# Mutating a minibinder against a Eubacteriaceae helix-turn-helix domain

The binder covers a mixed surface on this helix-turn-helix domain protein from Eubacteriaceae: a loop near the N-terminus, a largely hydrophobic patch of strand, and charged helical side chains at the edge.

Target sequence: MKEKSPSVWDIITPMEAAELLHMSRNSIYKLIHSDNTFPAVQAGNKWLIYKAKIPDWFEQKMACKQRHV

Starting binder, 88 residues: SLLNFSREELREFAKRLVKLYKDIALSPEEGPDEEAGETAVRMMLENVSREDKKIVLKFLDEVEKEVEGPRDKEAARKAMEIVRKMLA

A model of the two together, with the target as the first chain:
């Protein structure tokens, strides 16, 4: 039994991220610019997104949203 | 490590490197940017060891004809050339 991590290293474009997240193109760019914890980096005139880090980013947002004792 | 991926996953990884470079570097949207394309490929290879790059290179050779689309052969061949150099 092997460990499956097929997209561990995948880098995606904002259009691919928008499709993945069911967002418009404008919405994904808004997200990238408004939330510096979203796993995106800029290279020249392009934005590059770490696909495998998006679930971790969601998990982090959920944890910040919850009140913990 | 290479042992964490199946043969099919490695073939798809190799094809993805070419598609990503092509889509980033050679896309007319927002203008071509080969340096950004190289950066994207470099980021995908960030945790790939030198030994594993040799293996990915073998799979890239295996899928060469699969990445040459009928309408973008020149772009695909350019992307293949760049990705090969980065894996060498």
């Amino acid at each position: 039994m092997k460990e499956k991590s097929p997209s561990v290293w995948d880098i995606i474009t904002p259009m691919e991220a928008a499709e993945l997240l069911h967002m418009s193109r404008n919405s994904i760019y808004k997200l990238i610019h408004s939330d510096n914890t979203f796993p995106a980096v800029q290279a020249g005139n392009k934005w590059l997104i770490y696909k495998a880090k998006i679930p971790d980013w969601f998990e982090q947002k959920m944890a910040c949203k919850q009140r913990h004792v | 490590s290479l042992l964490n991926f199946s043969r099919e996953e490695l073939r798809e990884f190799a094809k993805r490197l070419v598609k990503l470079y092509k889509d980033i570097a050679l896309s007319p949207e927002e203008g071509p940017d080969e340096e950004a394309g190289e950066t994207a490929v470099r980021m995908m290879l960030e945790n790939v060891s030198r030994e594993d790059k040799k293996i990915v290179l073998k799979f890239l050779d295996e899928v060469e004809k699969e990445v040459e689309g009928p309408r973008d052969k020149e772009a695909a061949r350019k992307a293949m050339e760049i990705v090969r150099k980065m894996l060498a």

All structures and binding effects here are computed estimates that still need testing at the bench. Mutations are always in the binder, and each mutant is built on and compared with the reference, meaning the best design so far.

## A40E

The model says A40E greatly weakens the interface. Binder Ala40, in helix 2, rests against target Leu48, and the mutant has no reliable docked position. A larger, charged side chain probably fits poorly against this hydrophobic strand.

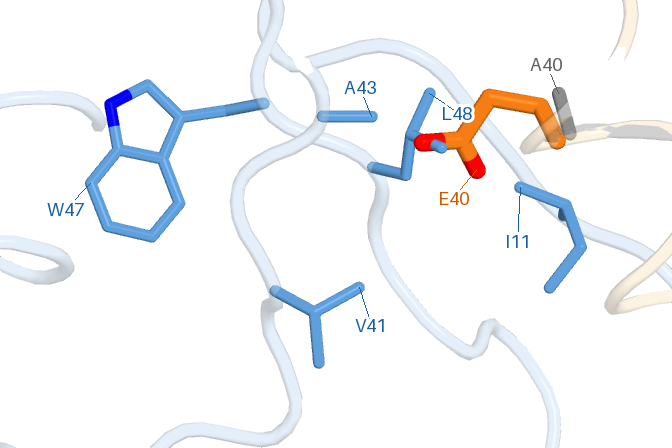
A40E overlaid on the earlier pose near target Ile11 and Leu48, with the old side chain gray, the new one orange and target residues blue. The close-ups each come from a single predicted structure, whose polar contacts are dashed; a bond that most other predictions lack is treated as absent in the text.

## F5Y+E9A+S27D+M43L

F5Y+E9A+S27D+M43L is worth a look, because it improves predicted binding, and it becomes the reference. The binder's new loop residue Asp27 forms a salt bridge with target Lys46, which Ser27 only grazed. Binder positions 5 and 9 let go of the target's N-terminal loop. In helix 2, Leu43 keeps target Ile11 but gives up methionine's contacts with Val41, Leu48 and Tyr50. This mutant alone cannot show which change helps.

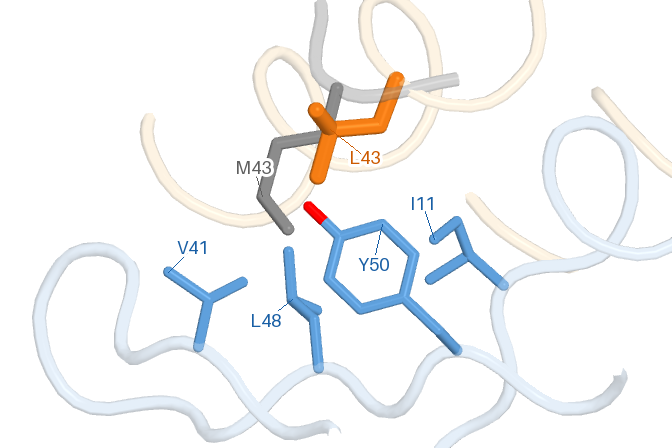
M43L beside target Ile11, Val41, Leu48 and Tyr50.

## L2T+D33N+A40N+L43E

If you make L2T+D33N+A40N+L43E, predicted binding drops sharply, and no dependable complex emerges. In the reference, binder Leu2, Ala40 and Leu43 touch target Trp9, Leu48 and Ile11 respectively, while Asp33 hydrogen-bonds to the target's Asn45 backbone. Making those hydrophobic side chains polar is a plausible cause.

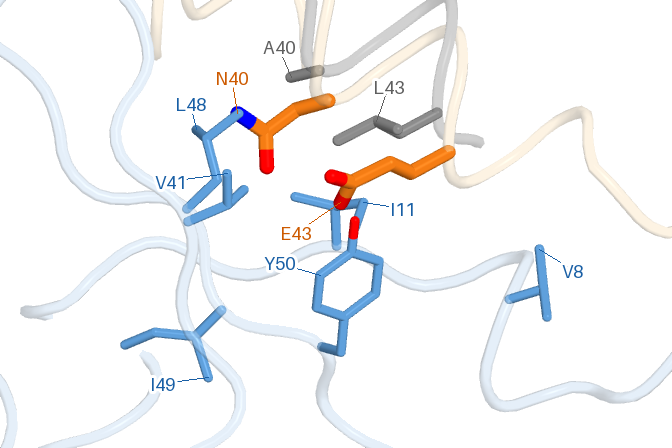
L43E and A40N overlaid on the earlier pose near target Ile11, Val41 and Leu48.

## L43M

The L43M variant's predicted binding underperforms the reference. Methionine reaches past target Ile11 to regain Val41, Leu48 and Tyr50, yet leucine is preferred, perhaps because it loses less flexibility on binding. More contact need not mean a better design.

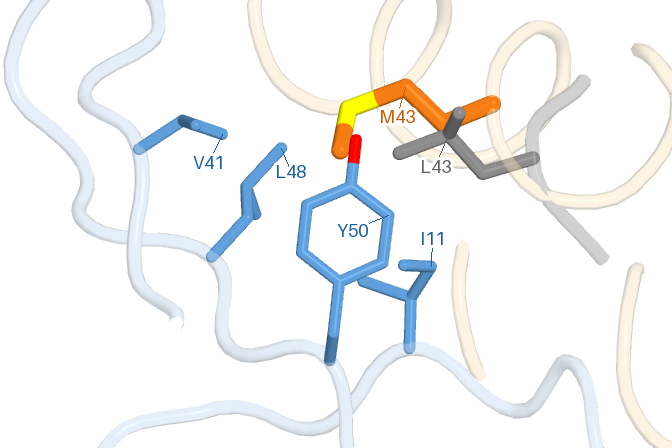
L43M among target Ile11, Val41, Leu48 and Tyr50.

## A25V

With A25V in place, the binder is expected to bind more loosely. Neither side chain at this helix 1 position holds the target, but binder Ile24 loses target Thr13 and the Asp27 salt bridge to target Lys46 disappears. Valine, a poorer helix former, may disturb its neighbors.

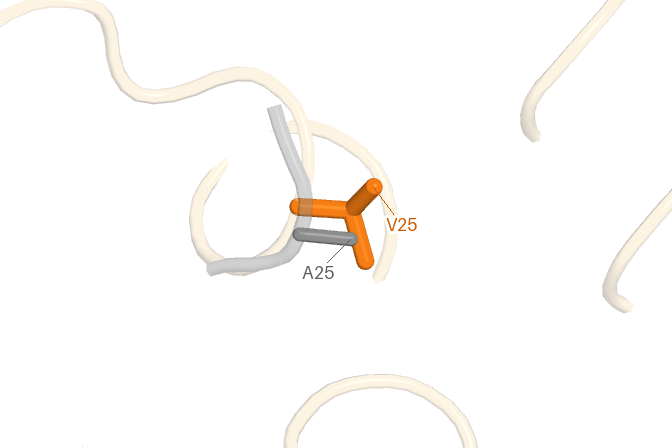
A25V, with no target residue close enough to draw.

## Y5L+R16N+K19R+N47W

The model says Y5L+R16N+K19R+N47W weakens the interface severely, leaving the docking uncertain. In the reference, binder Arg16 pairs with target Asp10 and Glu16 and bonds to the Ile11 backbone, while binder Lys19 also pairs with Glu16. Short, neutral asparagine cannot replace arginine's salt bridges. Tryptophan might also crowd target Lys4 and Val8, where binder Asn47 sits.

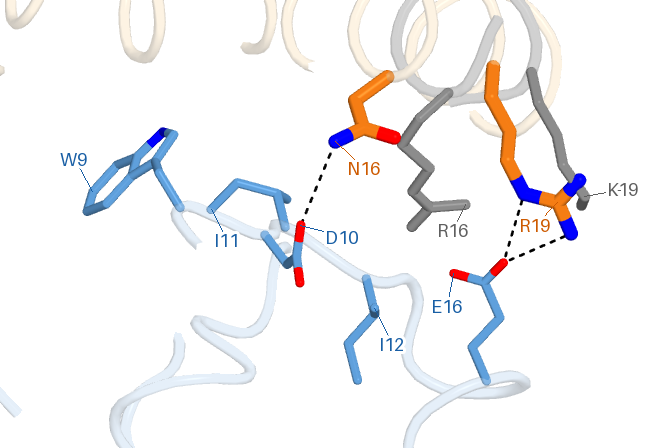
R16N and K19R near target Asp10, Ile11 and Glu16.

## V48I

V48I merits a look, because it improves modelled binding, and it is carried forward. At this binder loop position, valine has no lasting target contact and isoleucine just brushes target Trp9. Binder Ile24 meanwhile loses target Leu48, so the contacts do little to explain the gain.

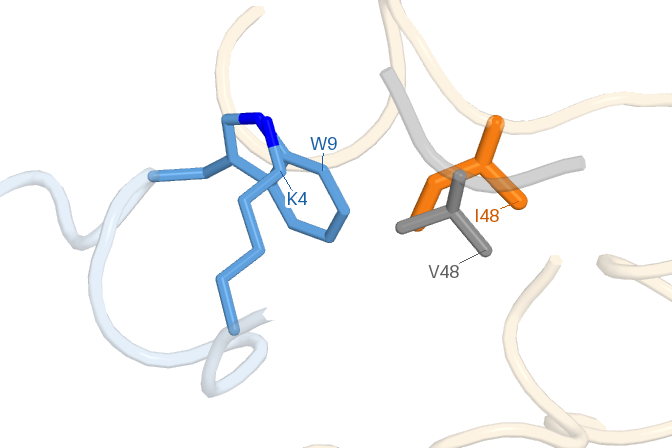
V48I near target Lys4 and Trp9.

## I24V+E30S+E35L

Make I24V+E30S+E35L and predicted binding goes up, giving a new reference. Binder Val24, in helix 1, trades target Thr13 for Leu48 and adds a backbone hydrogen bond to Lys46. In the following loop, Ser30 hydrogen-bonds to and nestles against target Lys46, whereas Glu30 reached for Arg25 and Tyr29. Binder Leu35 makes no stable contact.

The binder also gains contacts with target Pro6 and Ser7, while losing salt bridges to Asp10 and Lys46. The smaller side chains may let it settle closer, though no one mutation can take the credit.

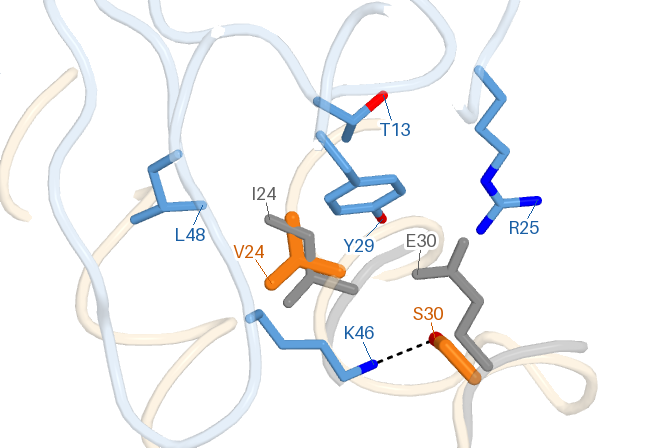
I24V and E30S around target Arg25, Tyr29, Lys46 and Leu48.

## E29K+A40M+E46S

The E29K+A40M+E46S variant's computed binding falls far below the reference. The charge reversal at binder loop position 29 removes the salt bridge to target Arg25, and Ser46 in helix 2 loses glutamate's hydrogen bond and packing with target Trp9. Binder Met40 still touches target Leu48, but its bulk may contribute to the loss.

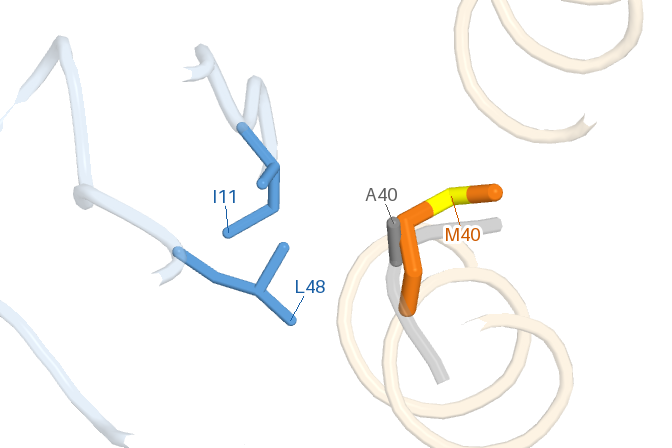
A40M beside target Ile11 and Leu48.

## S30K+D33E+A36G

Once S30K+D33E+A36G is introduced, predicted binding is far looser, with no trustworthy pose. All three binder positions normally touch target Lys46. Lysine at 30 could repel it, and glycine at 36 removes the methyl group that meets it and target Ala43.

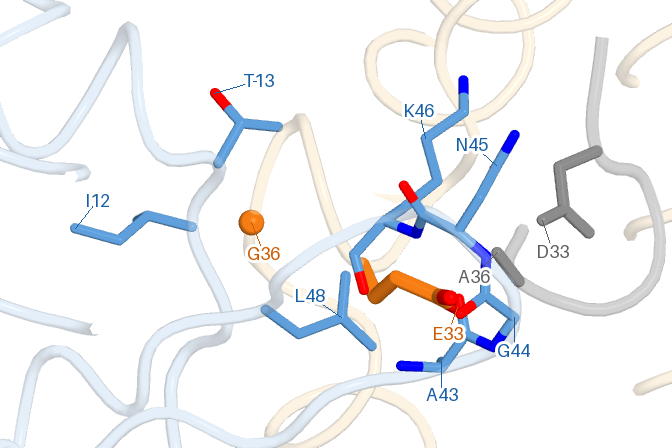
A36G and D33E overlaid on the earlier pose near target Ala43, Asn45 and Lys46.

## L10S+E29D+D33E

According to the model, L10S+E29D+D33E greatly weakens the interface. Binder Glu33 preserves aspartate's contacts with target Asn45 and Lys46. Asp29, however, loses target Arg25, suggesting that length matters as well as charge. Binder Ser10 drops a faint contact with target Pro6, and contacts with target Ser5 and Ser7 slip too.

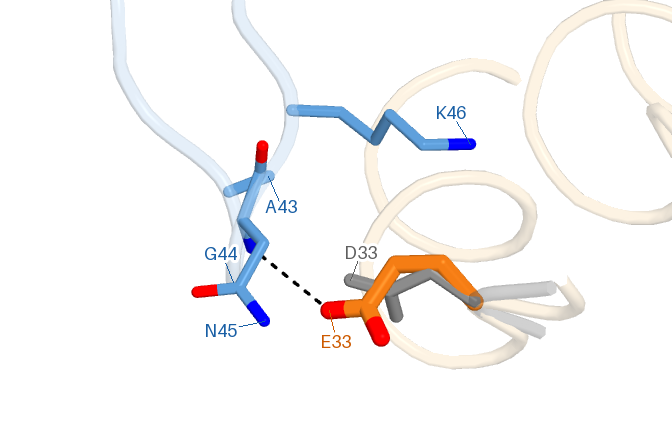
D33E beside target Asn45 and Lys46.

## L2I+V24Y+A36I

L2I+V24Y+A36I is instructive, because it badly impairs predicted binding and leaves the pose unresolved. Binder Val24 and Ala36 both lie against target Lys46, where bulkier side chains probably lack room. The effect of replacing binder Leu2, which touches target Pro6, cannot be separated out.

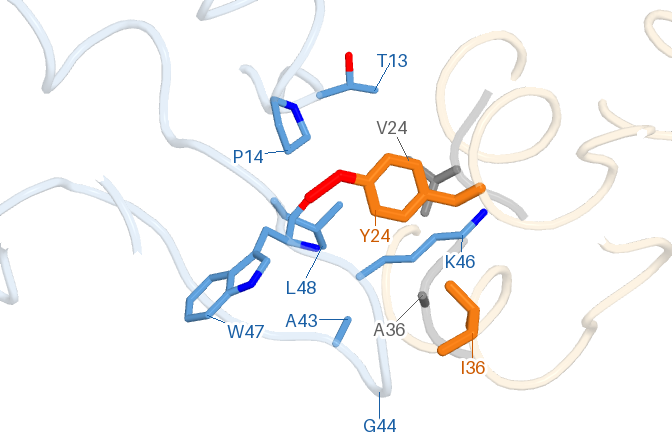
V24Y and A36I near target Ala43, Lys46 and Leu48.

## F13L+S30E+R84K

If you make F13L+S30E+R84K, modelled binding goes down. Binder Glu30 recovers target Arg25 and Tyr29 at the expense of serine's hold on Lys46. In helix 1, Leu13 touches target Trp9 instead of phenylalanine's partners, Pro6 and Ser7. Binder position 84 stays off the interface. Salt bridges return, including one to target Asp10, but apparently do not compensate.

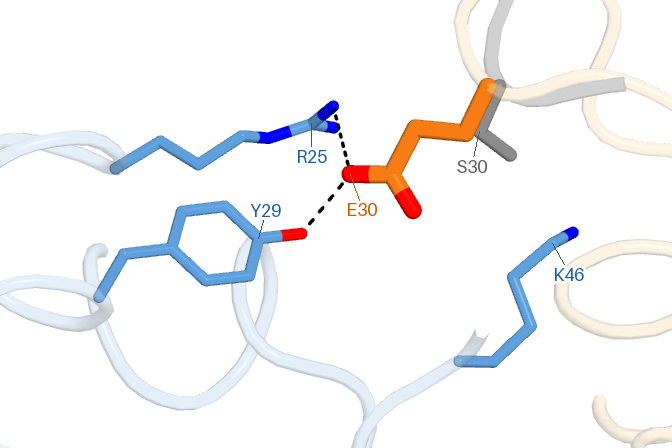
S30E among target Arg25, Tyr29 and Lys46.

## D33Q+M44R+E46Q

The D33Q+M44R+E46Q variant's predicted binding trails the reference by a wide margin, without a convincing complex. Binder Met44, in helix 2, lies against target Ser7, Asp10 and Ile11, where arginine may be too bulky and polar. The glutamines also remove binder charges beside target Lys46 and Trp9.

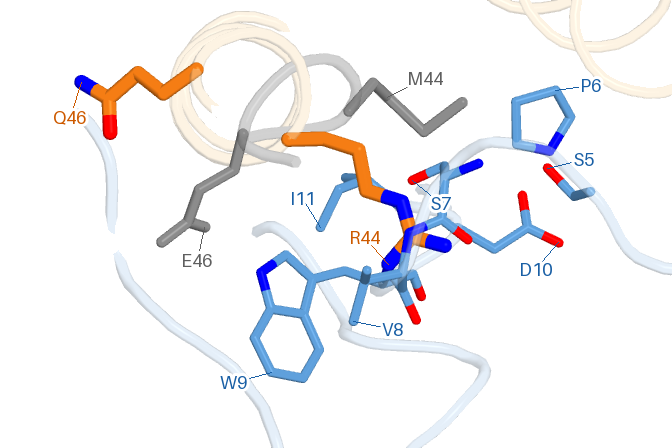
M44R and E46Q overlaid on the earlier pose near target Ser7, Trp9, Asp10 and Ile11.

## L10K+E29M+A40V

With L10K+E29M+A40V, the binder is expected to bind much more loosely. Binder Met29 cannot form the salt bridge to target Arg25, and Lys10 loses a light touch on target Pro6. Val40 still meets target Leu48, but nearby binder residues lose contacts with target Ala43 and Lys46, as if valine's branch wedges the surfaces apart.

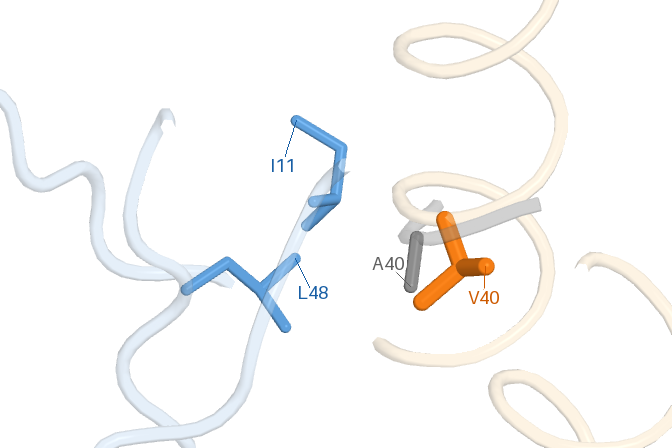
A40V beside target Ile11 and Leu48.

## F13L+R16Y+S30E+N47F

The model says F13L+R16Y+S30E+N47F weakens the interface substantially. Binder Leu13 again moves to target Trp9, and Glu30 to target Arg25. Tyr16 keeps the bond to the target's Ile11 backbone and touches Trp9, but offers target Glu16 a hydrogen bond instead of a salt bridge. Binder Phe47 cannot make asparagine's hydrogen bonds to the backbone of target Pro6 and Val8. These polar losses may explain the deeper drop than with F13L+S30E+R84K.

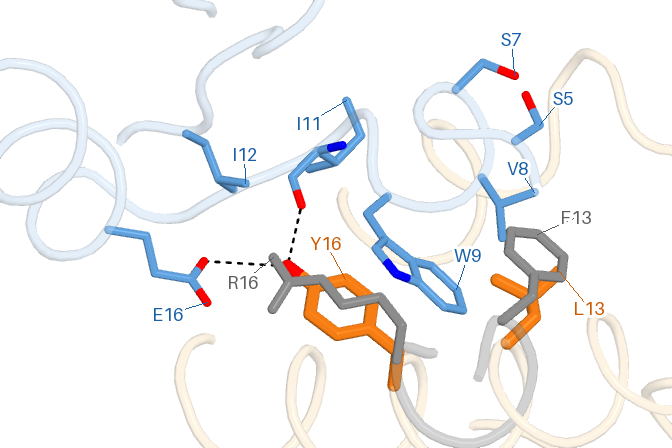
R16Y and F13L near target Trp9, Ile11 and Glu16.

## K19W+D27S+A36Y

K19W+D27S+A36Y deserves a look, because it strongly impairs predicted binding. Binder Tyr36 gives up target Ala43 and reaches Trp47 and Leu48, but the binder shifts and its Val24 loses its packing against target Lys46 and Leu48. The ring probably forces that move. Binder positions 19 and 27 had little or no target contact to lose.

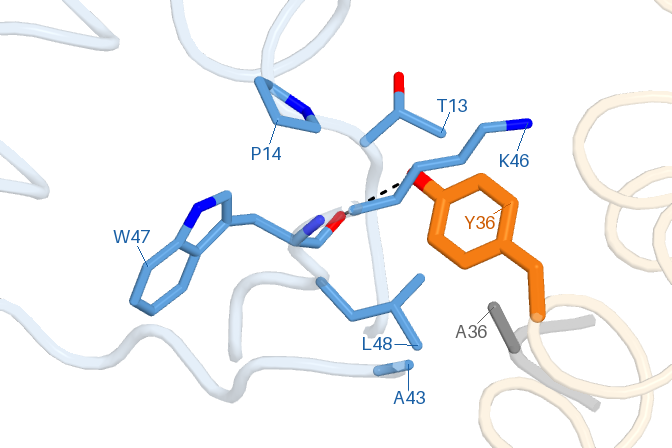
A36Y beside target Ala43, Lys46, Trp47 and Leu48.

## V24M+E29D+A40G

Make V24M+E29D+A40G and predicted binding plunges, with no reliable placement on the target. Binder Met24 may crowd target Lys46, Asp29 may again fall short of target Arg25, and Gly40 removes the methyl group that meets target Leu48.

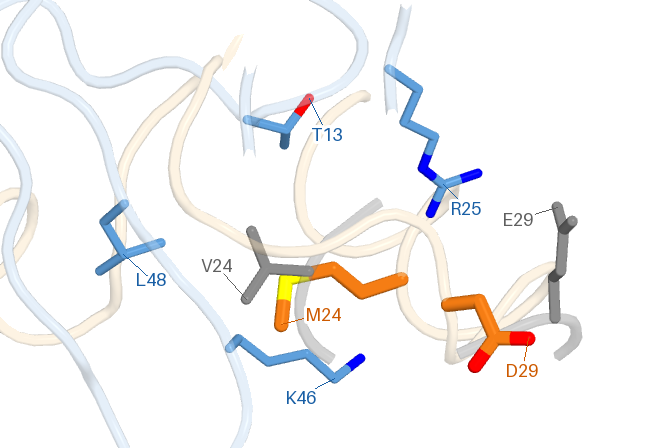
V24M and E29D overlaid on the earlier pose near target Arg25, Lys46 and Leu48.

## What this target wants

The best design carries F5Y+E9A+I24V+S27D+E30S+E35L+M43L+V48I. It has a confidently modelled interface and far better predicted binding than the start.

Final binder: SLLNYSREALREFAKRLVKLYKDVALDPESGPDELAGETAVRLMLENISREDKKIVLKFLDEVEKEVEGPRDKEAARKAMEIVRKMLA

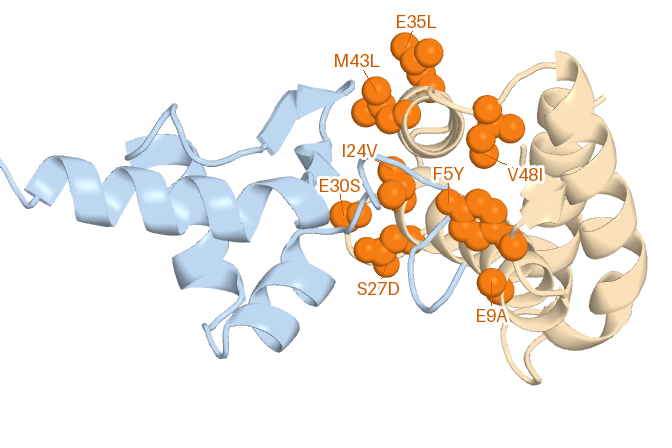
The whole final complex, with the target pale blue, the binder pale orange and side chains that differ from the start as orange spheres.

Around target Ala43, Lys46 and Leu48, the predictions favor compact binder residues: Val24, Ser30, Asp33, Ala36 and Ala40. Against target Ile11, they favor hydrophobic ones, with Leu20, Leu43 and Met44 forming the contact. Along the target's N-terminal loop, the preferred binder uses Leu2, Tyr5 and Phe13 for packing, Ile48 near Trp9, and Glu46 and Asn47 for hydrogen bonds. At the edges, binder Arg16 complements target Glu16, and binder Glu29 reaches target Arg25.

The predictions argue against bulk at binder positions 24 and 36, any tested replacement of Ala40, charge at 43 or 44, and shortening or neutralizing Glu29. Most of that evidence comes from combined mutations. The single mutants give the firmest advice: avoid glutamate at 40, and prefer alanine to valine at 25, leucine to methionine at 43, and isoleucine to valine at 48.